Client: The site has a prominent helical phenylalanine, met by both antibody chains. It belongs to an STI1 domain-containing protein from unclassified Candidatus Omnitrophota, and this sequence may be just one domain.

Target: MFGPMKDVMSQFQMVQRLMHNENFKAFIAHPKVQALFHDPEFKEVAKTKDFSKIMAHPKFANLTRDPEVASLMAKINPQDLMGK

Starting antibody Fv: VH: QVQLVQSGGEVKKPGASVKVSCKASGYTLTDYGISWVRQAPGQGLEWMGWIASDGTNYKYAQKVQGRVSMTIDTHTSTANMELRSLRSDDTAVYYCAKRPFDLLEILEGDDMNVWGQGTTVTVSS VL: DVVMTQSPLSLPVTLGQPASISCRSSQSLLEGDPFKFLSWFQQRPGQSPRRLIYKVKYRDSGVPDRFSGSGSGTDFTLKISRVEAEDVGVYYCMQSDLLLVTFGGGTKVEIK

The two are predicted to dock like this:
Amino acid sequence: MFGPMKDVMSQFQMVQRLMHNENFKAFIAHPKVQALFHDPEFKEVAKTKDFSKIMAHPKFANLTRDPEVASLMAKINPQDLMGK
Amino acid sequence: QVQLVQSGGEVKKPGASVKVSCKASGYTLTDYGISWVRQAPGQGLEWMGWIASDGTNYKYAQKVQGRVSMTIDTHTSTANMELRSLRSDDTAVYYCAKRPFDLLEILEGDDMNVWGQGTTVTVSS
Amino acid sequence: DVVMTQSPLSLPVTLGQPASISCRSSQSLLEGDPFKFLSWFQQRPGQSPRRLIYKVKYRDSGVPDRFSGSGSGTDFTLKISRVEAEDVGVYYCMQSDLLLVTFGGGTKVEIK
Repeated sequence: MFGPMKDVMSQFQMVQRLMHNENFKAFIAHPKVQALFHDPEFKEVAKTKDFSKIMAHPKFANLTRDPEVASLMAKINPQDLMGK
Repeated sequence: QVQLVQSGGEVKKPGASVKVSCKASGYTLTDYGISWVRQAPGQGLEWMGWIASDGTNYKYAQKVQGRVSMTIDTHTSTANMELRSLRSDDTAVYYCAKRPFDLLEILEGDDMNVWGQGTTVTVSS
Repeated sequence: DVVMTQSPLSLPVTLGQPASISCRSSQSLLEGDPFKFLSWFQQRPGQSPRRLIYKVKYRDSGVPDRFSGSGSGTDFTLKISRVEAEDVGVYYCMQSDLLLVTFGGGTKVEIK
């Protein structure tokens, strides 16, 4: 398909999609998830913009073991986040 | 480390146009770009709009819709705000402020955490 | 559109006393939507605004711990536990959903 439609979603378009995904919003709104994104040590790792290092960070790994957070994560459909 | 440095103050007559520039250092103006805020003498802060670097994503406050144009040159890391058909009530200090660069900054709350020094625009006959 | 209402408009305070500034939004901000942000700004005389607090309660780097934010839903508060001379200025609340931005009217803090 060679139409004017964009083949790559911009970060703006991705954020718009995530802002309307109720499962993603429930995950992000969880107090422990919010606390992680405001933790000084984690914020320093996030500044690197290296998603492999961010996802491997011990505080993130520990968060994913919390039963409530794990339950919220399980409700997120990966295809809803990727866009099409 | 991130800094926003604005162009100097200007005196204009009613009906003229003004362009205020805002140069970023310490990061690249991409995706979400820059917000513009003004403050008339003795008054509060008034949001004017924002522009992203992609040229297709922007929003202007209703009060200035039709008179304002915002642009970003990512090569020079410079944002510009042009206000046309100036009136005396456009006399204000005009500020630029950083918007989040990416999703992680959004989730961390990095919105308007860095401001330019302000540019005084005086509209008088 | 969200309307932000601040009170009081003017707040004379004795040095060393606490100060409390209220901000009310016309719509609920954080409960149920993590993409609606409430922030507090300080503007000292002759200076650009400086962000103090973001996402209701988190202090920016370098902001003294005498500043604290609280609130939920539509009612938010900025507190200064012990006002110092350098705290003179105007304080603004702001809401943002990354698309639209609304400032409160401001609260002028003065030493009496």

Consultant: That is target Phe12, numbering sequentially along each chain. Nearby, the heavy-chain CDR-H3 loop meets target Val15, Ile28, Phe37 and Phe51, while binder carboxylates pair with Lys25 and Lys49. Every structure and binding effect here is inferred by computation, not observed.

Client: The first trial is heavy-chain Phe101Val, in CDR-H3, where the ring grazes target Gln11. What happens?

Consultant: No real change is expected, so the parent sequence, our best so far, stays. Valine only brushes Gln11 and Lys49, suggesting that the ring contributes little.

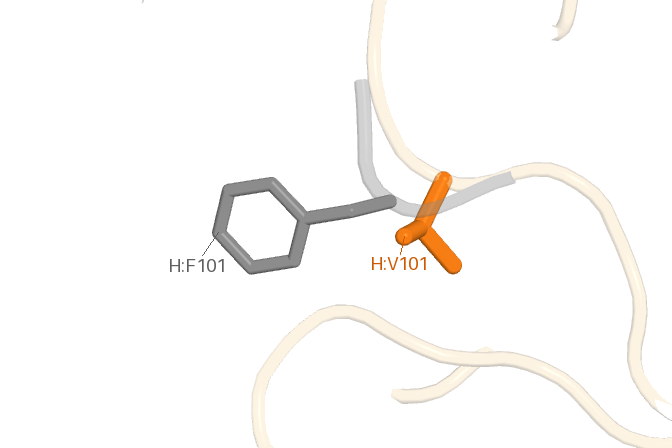
Heavy-chain Phe101Val, with no target residue close enough to draw; close-ups show old side chains gray, new ones orange and target residues blue. Dashes in these pictures mark polar contacts in a single prediction; the text goes by what most predictions agree on, which may be fewer bonds.

Client: What about heavy-chain Glu108Leu? That CDR-H3 glutamate lies against target Phe37.

Consultant: It is expected to help and enters the parent sequence. Leucine rests against target Lys43 and Ala46, and its backbone hydrogen-bonds to Lys43. This largely nonpolar surface probably suits leucine better than a carboxylate with no salt bridge.

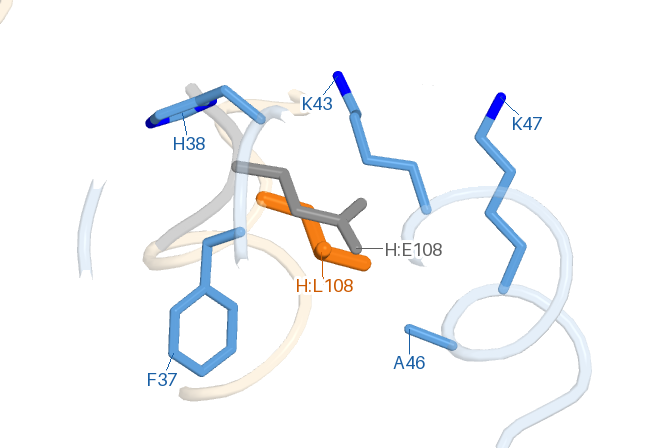
Heavy-chain Glu108Leu with target Phe37, Lys43 and Ala46.

Client: Light-chain Tyr54Thr changes a framework residue that hydrogen-bonds to target His38 and Lys43.

Consultant: The score is level, and tyrosine stays. Threonine only skims His38, and heavy-chain Leu108 loses its backbone bond. Heavy-chain Leu103 gains target Met14, which may compensate.

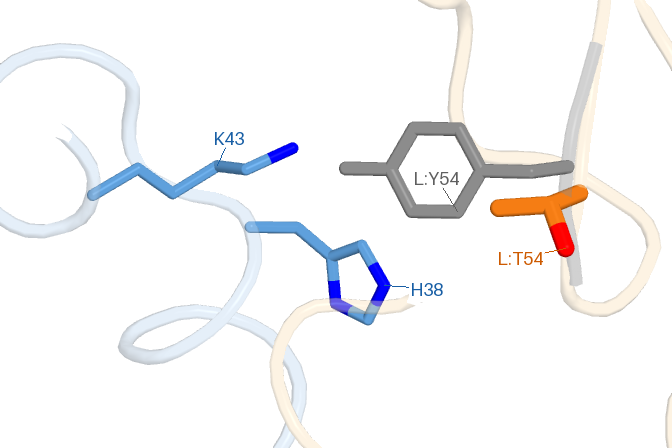
Light-chain Tyr54Thr with target His38 and Lys43.

Client: And light-chain Gly32Phe, in CDR-L1? Glycine just reaches target Lys25 and Ala29.

Consultant: That is expected to be neutral and is not kept. The ring finds no lasting contact, so its hydrophobic surface presumably goes unused.

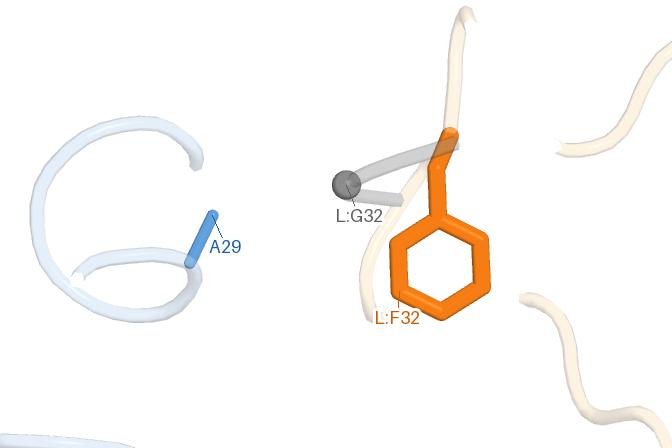
Light-chain Gly32Phe with target Ala29.

Client: Heavy-chain Asp102Leu replaces a CDR-H3 residue salt-bridged to target Lys49.

Consultant: By the score it is a tie, so aspartate remains. Leucine leans on target Gln11, while heavy-chain Asp31 takes up a bridge to Lys49, possibly covering the loss.

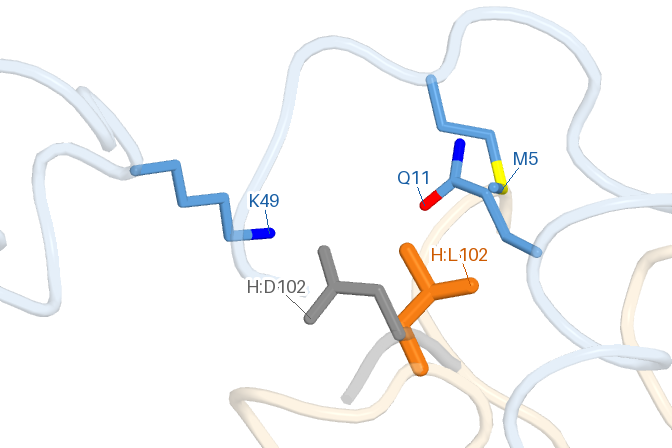
Heavy-chain Asp102Leu with target Gln11 and Lys49.

Client: How does heavy-chain Leu104Ile fare? This CDR-H3 leucine touches target Ala46 and Lys49.

Consultant: It is superior by the score and carries forward. Isoleucine keeps both partners. Heavy-chain Leu108 gains target Lys47 but loses its backbone bond, while light-chain Phe35 and Leu98 gain Val15 and Gln16. Branching nearer the backbone may reseat the loop, though the local contacts don't explain the gain.

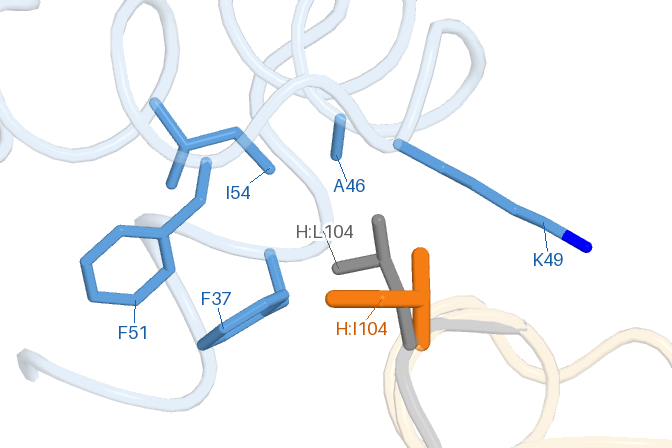
Heavy-chain Leu104Ile with target Ala46, Lys49 and Phe51.

Client: Now light-chain Gly32Ser, at the glycine skirting target Lys25 and Ala29.

Consultant: No shift is expected, and glycine stays. Serine makes the same faint contacts. With phenylalanine also neutral, this position seems peripheral.

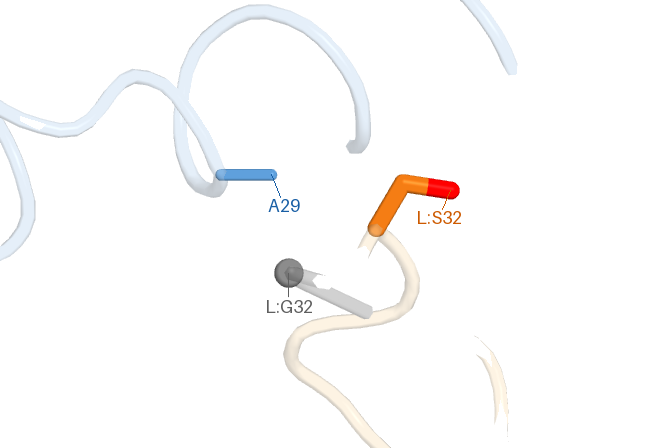
Light-chain Gly32Ser with target Ala29.

Client: Heavy-chain Phe101Val comes up again, with the ring now resting on target Gln11.

Consultant: It scores about the same as the parent sequence and is dropped. Valine grazes target Gln11, Phe12 and Val15. The ring's contact with polar Gln11 is apparently worth little.

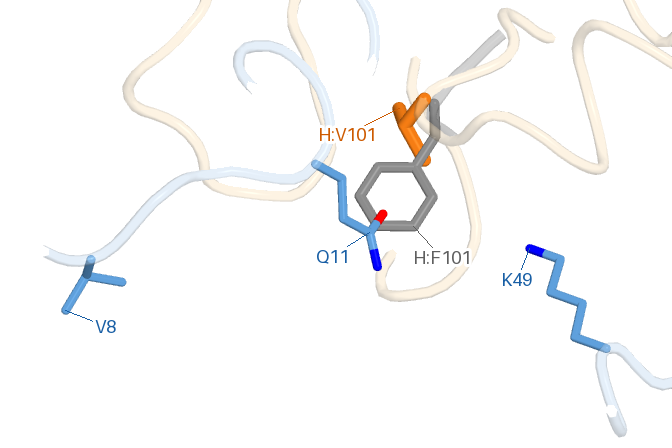
Heavy-chain Phe101Val with target Val8, Gln11 and Lys49.

Client: What of heavy-chain Ser53Lys, in CDR-H2? Serine has no consistent target partner.

Consultant: It is expected neither to help nor to hurt, so serine stays. Lysine finds no partner either, probably leaving its charge in solvent.

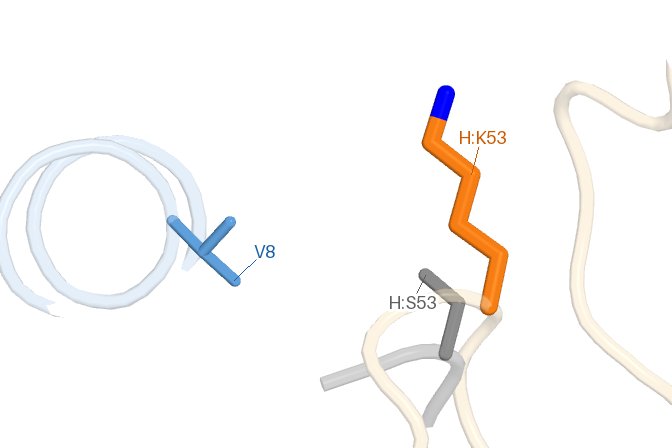
Heavy-chain Ser53Lys with target Val8.

Client: Heavy-chain Thr30Val edits a CDR-H1 residue that also stands clear of the target.

Consultant: The score holds steady, and threonine is retained. Valine makes no lasting contact, so trading a hydroxyl for a methyl likely buries nothing.

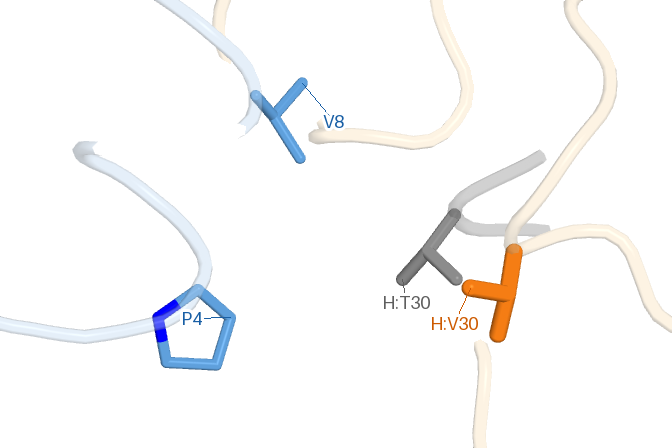
Heavy-chain Thr30Val with target Pro4 and Val8.

Client: And light-chain Leu99Tyr, in CDR-L3? Leucine touches target Phe12 in the starting design, but nothing reliably in the parent sequence.

Consultant: This edit is expected to help and is adopted. Tyrosine lies against target Phe12 and Met19 and hydrogen-bonds to Gln16, which also gains a bond from heavy-chain Asn57. A longer, aromatic side chain with a polar tip seems to match this mixed surface.

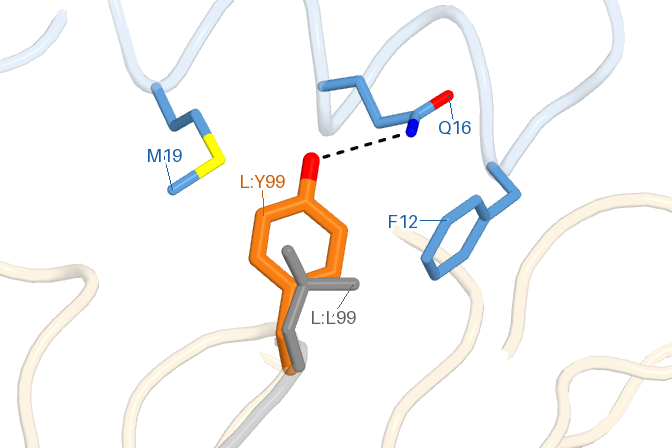
Light-chain Leu99Tyr with target Phe12, Gln16 and Met19.

Client: Heavy-chain Asn57Val changes that CDR-H2 asparagine, which touches target Phe12 as well as bonding to Gln16.

Consultant: The result is inferior by the score, so asparagine stays. Valine contacts target Met9 and Phe12, and other heavy-chain residues gain Val8 and Met14. Its side chain cannot hydrogen-bond to Gln16, however, and that loss probably outweighs the added packing.

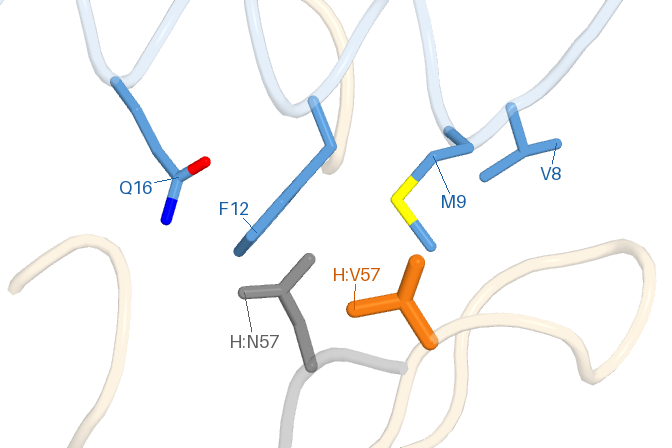
Heavy-chain Asn57Val with target Met9, Phe12 and Gln16.

Client: Next is light-chain Phe35Tyr, in CDR-L1. The ring nestles among target Val15, Leu18, Met19, Phe24, Lys25 and Ile28.

Consultant: It comes out even by the score and is not carried forward. Tyrosine keeps only Met19, light-chain Asp33 loses its bridge to Lys25, and heavy-chain Asp54 gains a hydrogen bond to target Ser10. The contacts don't explain why so much loss costs so little.

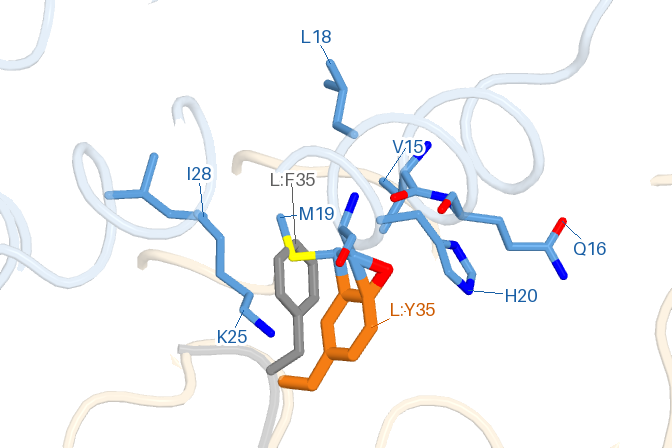
Light-chain Phe35Tyr with target Val15, Met19, Lys25 and Ile28.

Client: What about light-chain Leu98Phe? This CDR-L3 leucine contacts target Phe12, Val15, Gln16 and Met19.

Consultant: Expect it to hurt; leucine remains. Phenylalanine holds only Met19, and heavy-chain Asn57 loses its bond to Gln16. The rigid ring may be too bulky to fit against this helix.

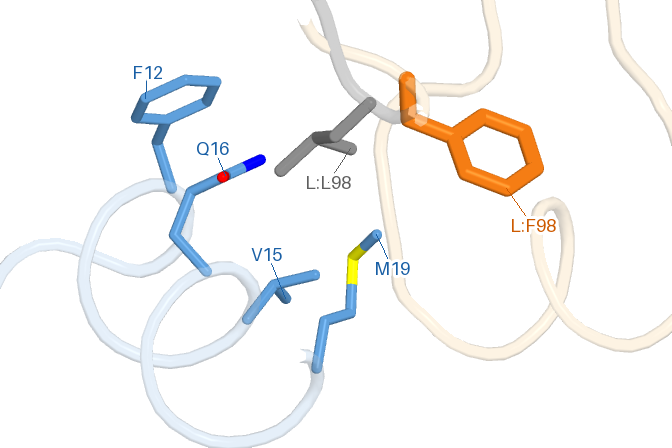
Light-chain Leu98Phe with target Phe12, Val15, Gln16 and Met19.

Client: Heavy-chain Ala52Ser alters a CDR-H2 methyl group that sits against target Phe12.

Consultant: Serine is inferior by the score and is set aside. It makes no stable target contact, and the bond from heavy-chain Asn57 to Gln16 disappears. A hydroxyl likely suits the aromatic ring less well than a plain methyl.

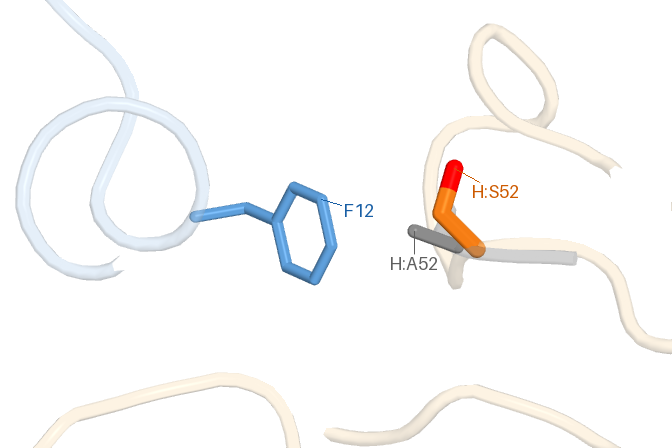
Heavy-chain Ala52Ser with target Phe12.

Client: And heavy-chain Glu105Arg? That CDR-H3 glutamate lies along target Lys49 and forms a salt bridge with it.

Consultant: It is expected to hurt greatly, so glutamate stays. Arginine only brushes target Lys47 and Lys49, and the heavy-chain Asn57 bond to Gln16 is lost. Positive charge beside two lysines is the probable cause. Heavy-chain Asp31 again bridges to Lys49, but without rescuing the design.

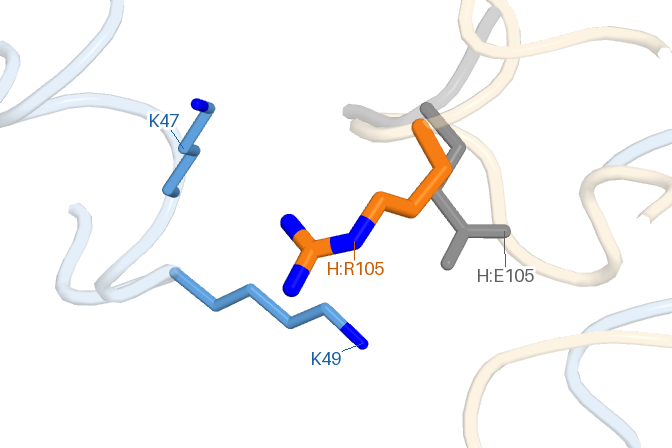
Heavy-chain Glu105Arg with target Lys47 and Lys49.

Client: Which design is best overall?

Consultant: The one with heavy-chain Leu104Ile + Glu108Leu and light-chain Leu99Tyr. It is far superior to the start by the score, and its interface is predicted with confidence.

Final sequence: VH: QVQLVQSGGEVKKPGASVKVSCKASGYTLTDYGISWVRQAPGQGLEWMGWIASDGTNYKYAQKVQGRVSMTIDTHTSTANMELRSLRSDDTAVYYCAKRPFDLIEILLGDDMNVWGQGTTVTVSS VL: DVVMTQSPLSLPVTLGQPASISCRSSQSLLEGDPFKFLSWFQQRPGQSPRRLIYKVKYRDSGVPDRFSGSGSGTDFTLKISRVEAEDVGVYYCMQSDLYLVTFGGGTKVEIK

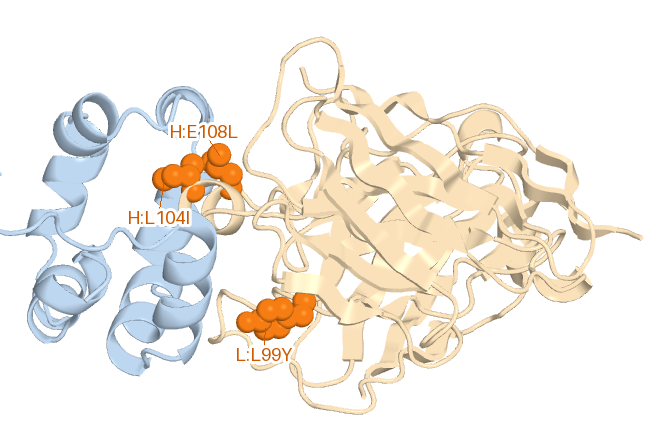
The whole final complex, with the target pale blue, the binder pale orange and side chains that differ from the start as orange spheres.

Client: So what does this target want from a binder?

Consultant: The predictions favor a close, mostly nonpolar fit around target Phe12, Val15 and Met19, supplied by heavy-chain Trp50, Ala52 and Ile106 and light-chain Leu98 and Tyr99. Target Gln16 seems to want hydrogen-bonding partners, here heavy-chain Asn57 and light-chain Tyr99.

Around target Ala46, they favor aliphatic side chains: isoleucine at heavy-chain 104 and leucine at 108. Neighboring Leu107 covers target Ile28 and Phe37, though it and Trp50 and Ile106 go untested. Target Lys49 appears to want an acidic partner at heavy-chain 105, whereas Asp102 looks replaceable.

The edits to avoid, by prediction, are positive charge at heavy-chain 105 above all, then valine at heavy-chain 57, a hydroxyl at heavy-chain 52 and a bulky ring at light-chain 98. Little is expected from editing peripheral positions such as heavy-chain 30 and 53 or light-chain 32.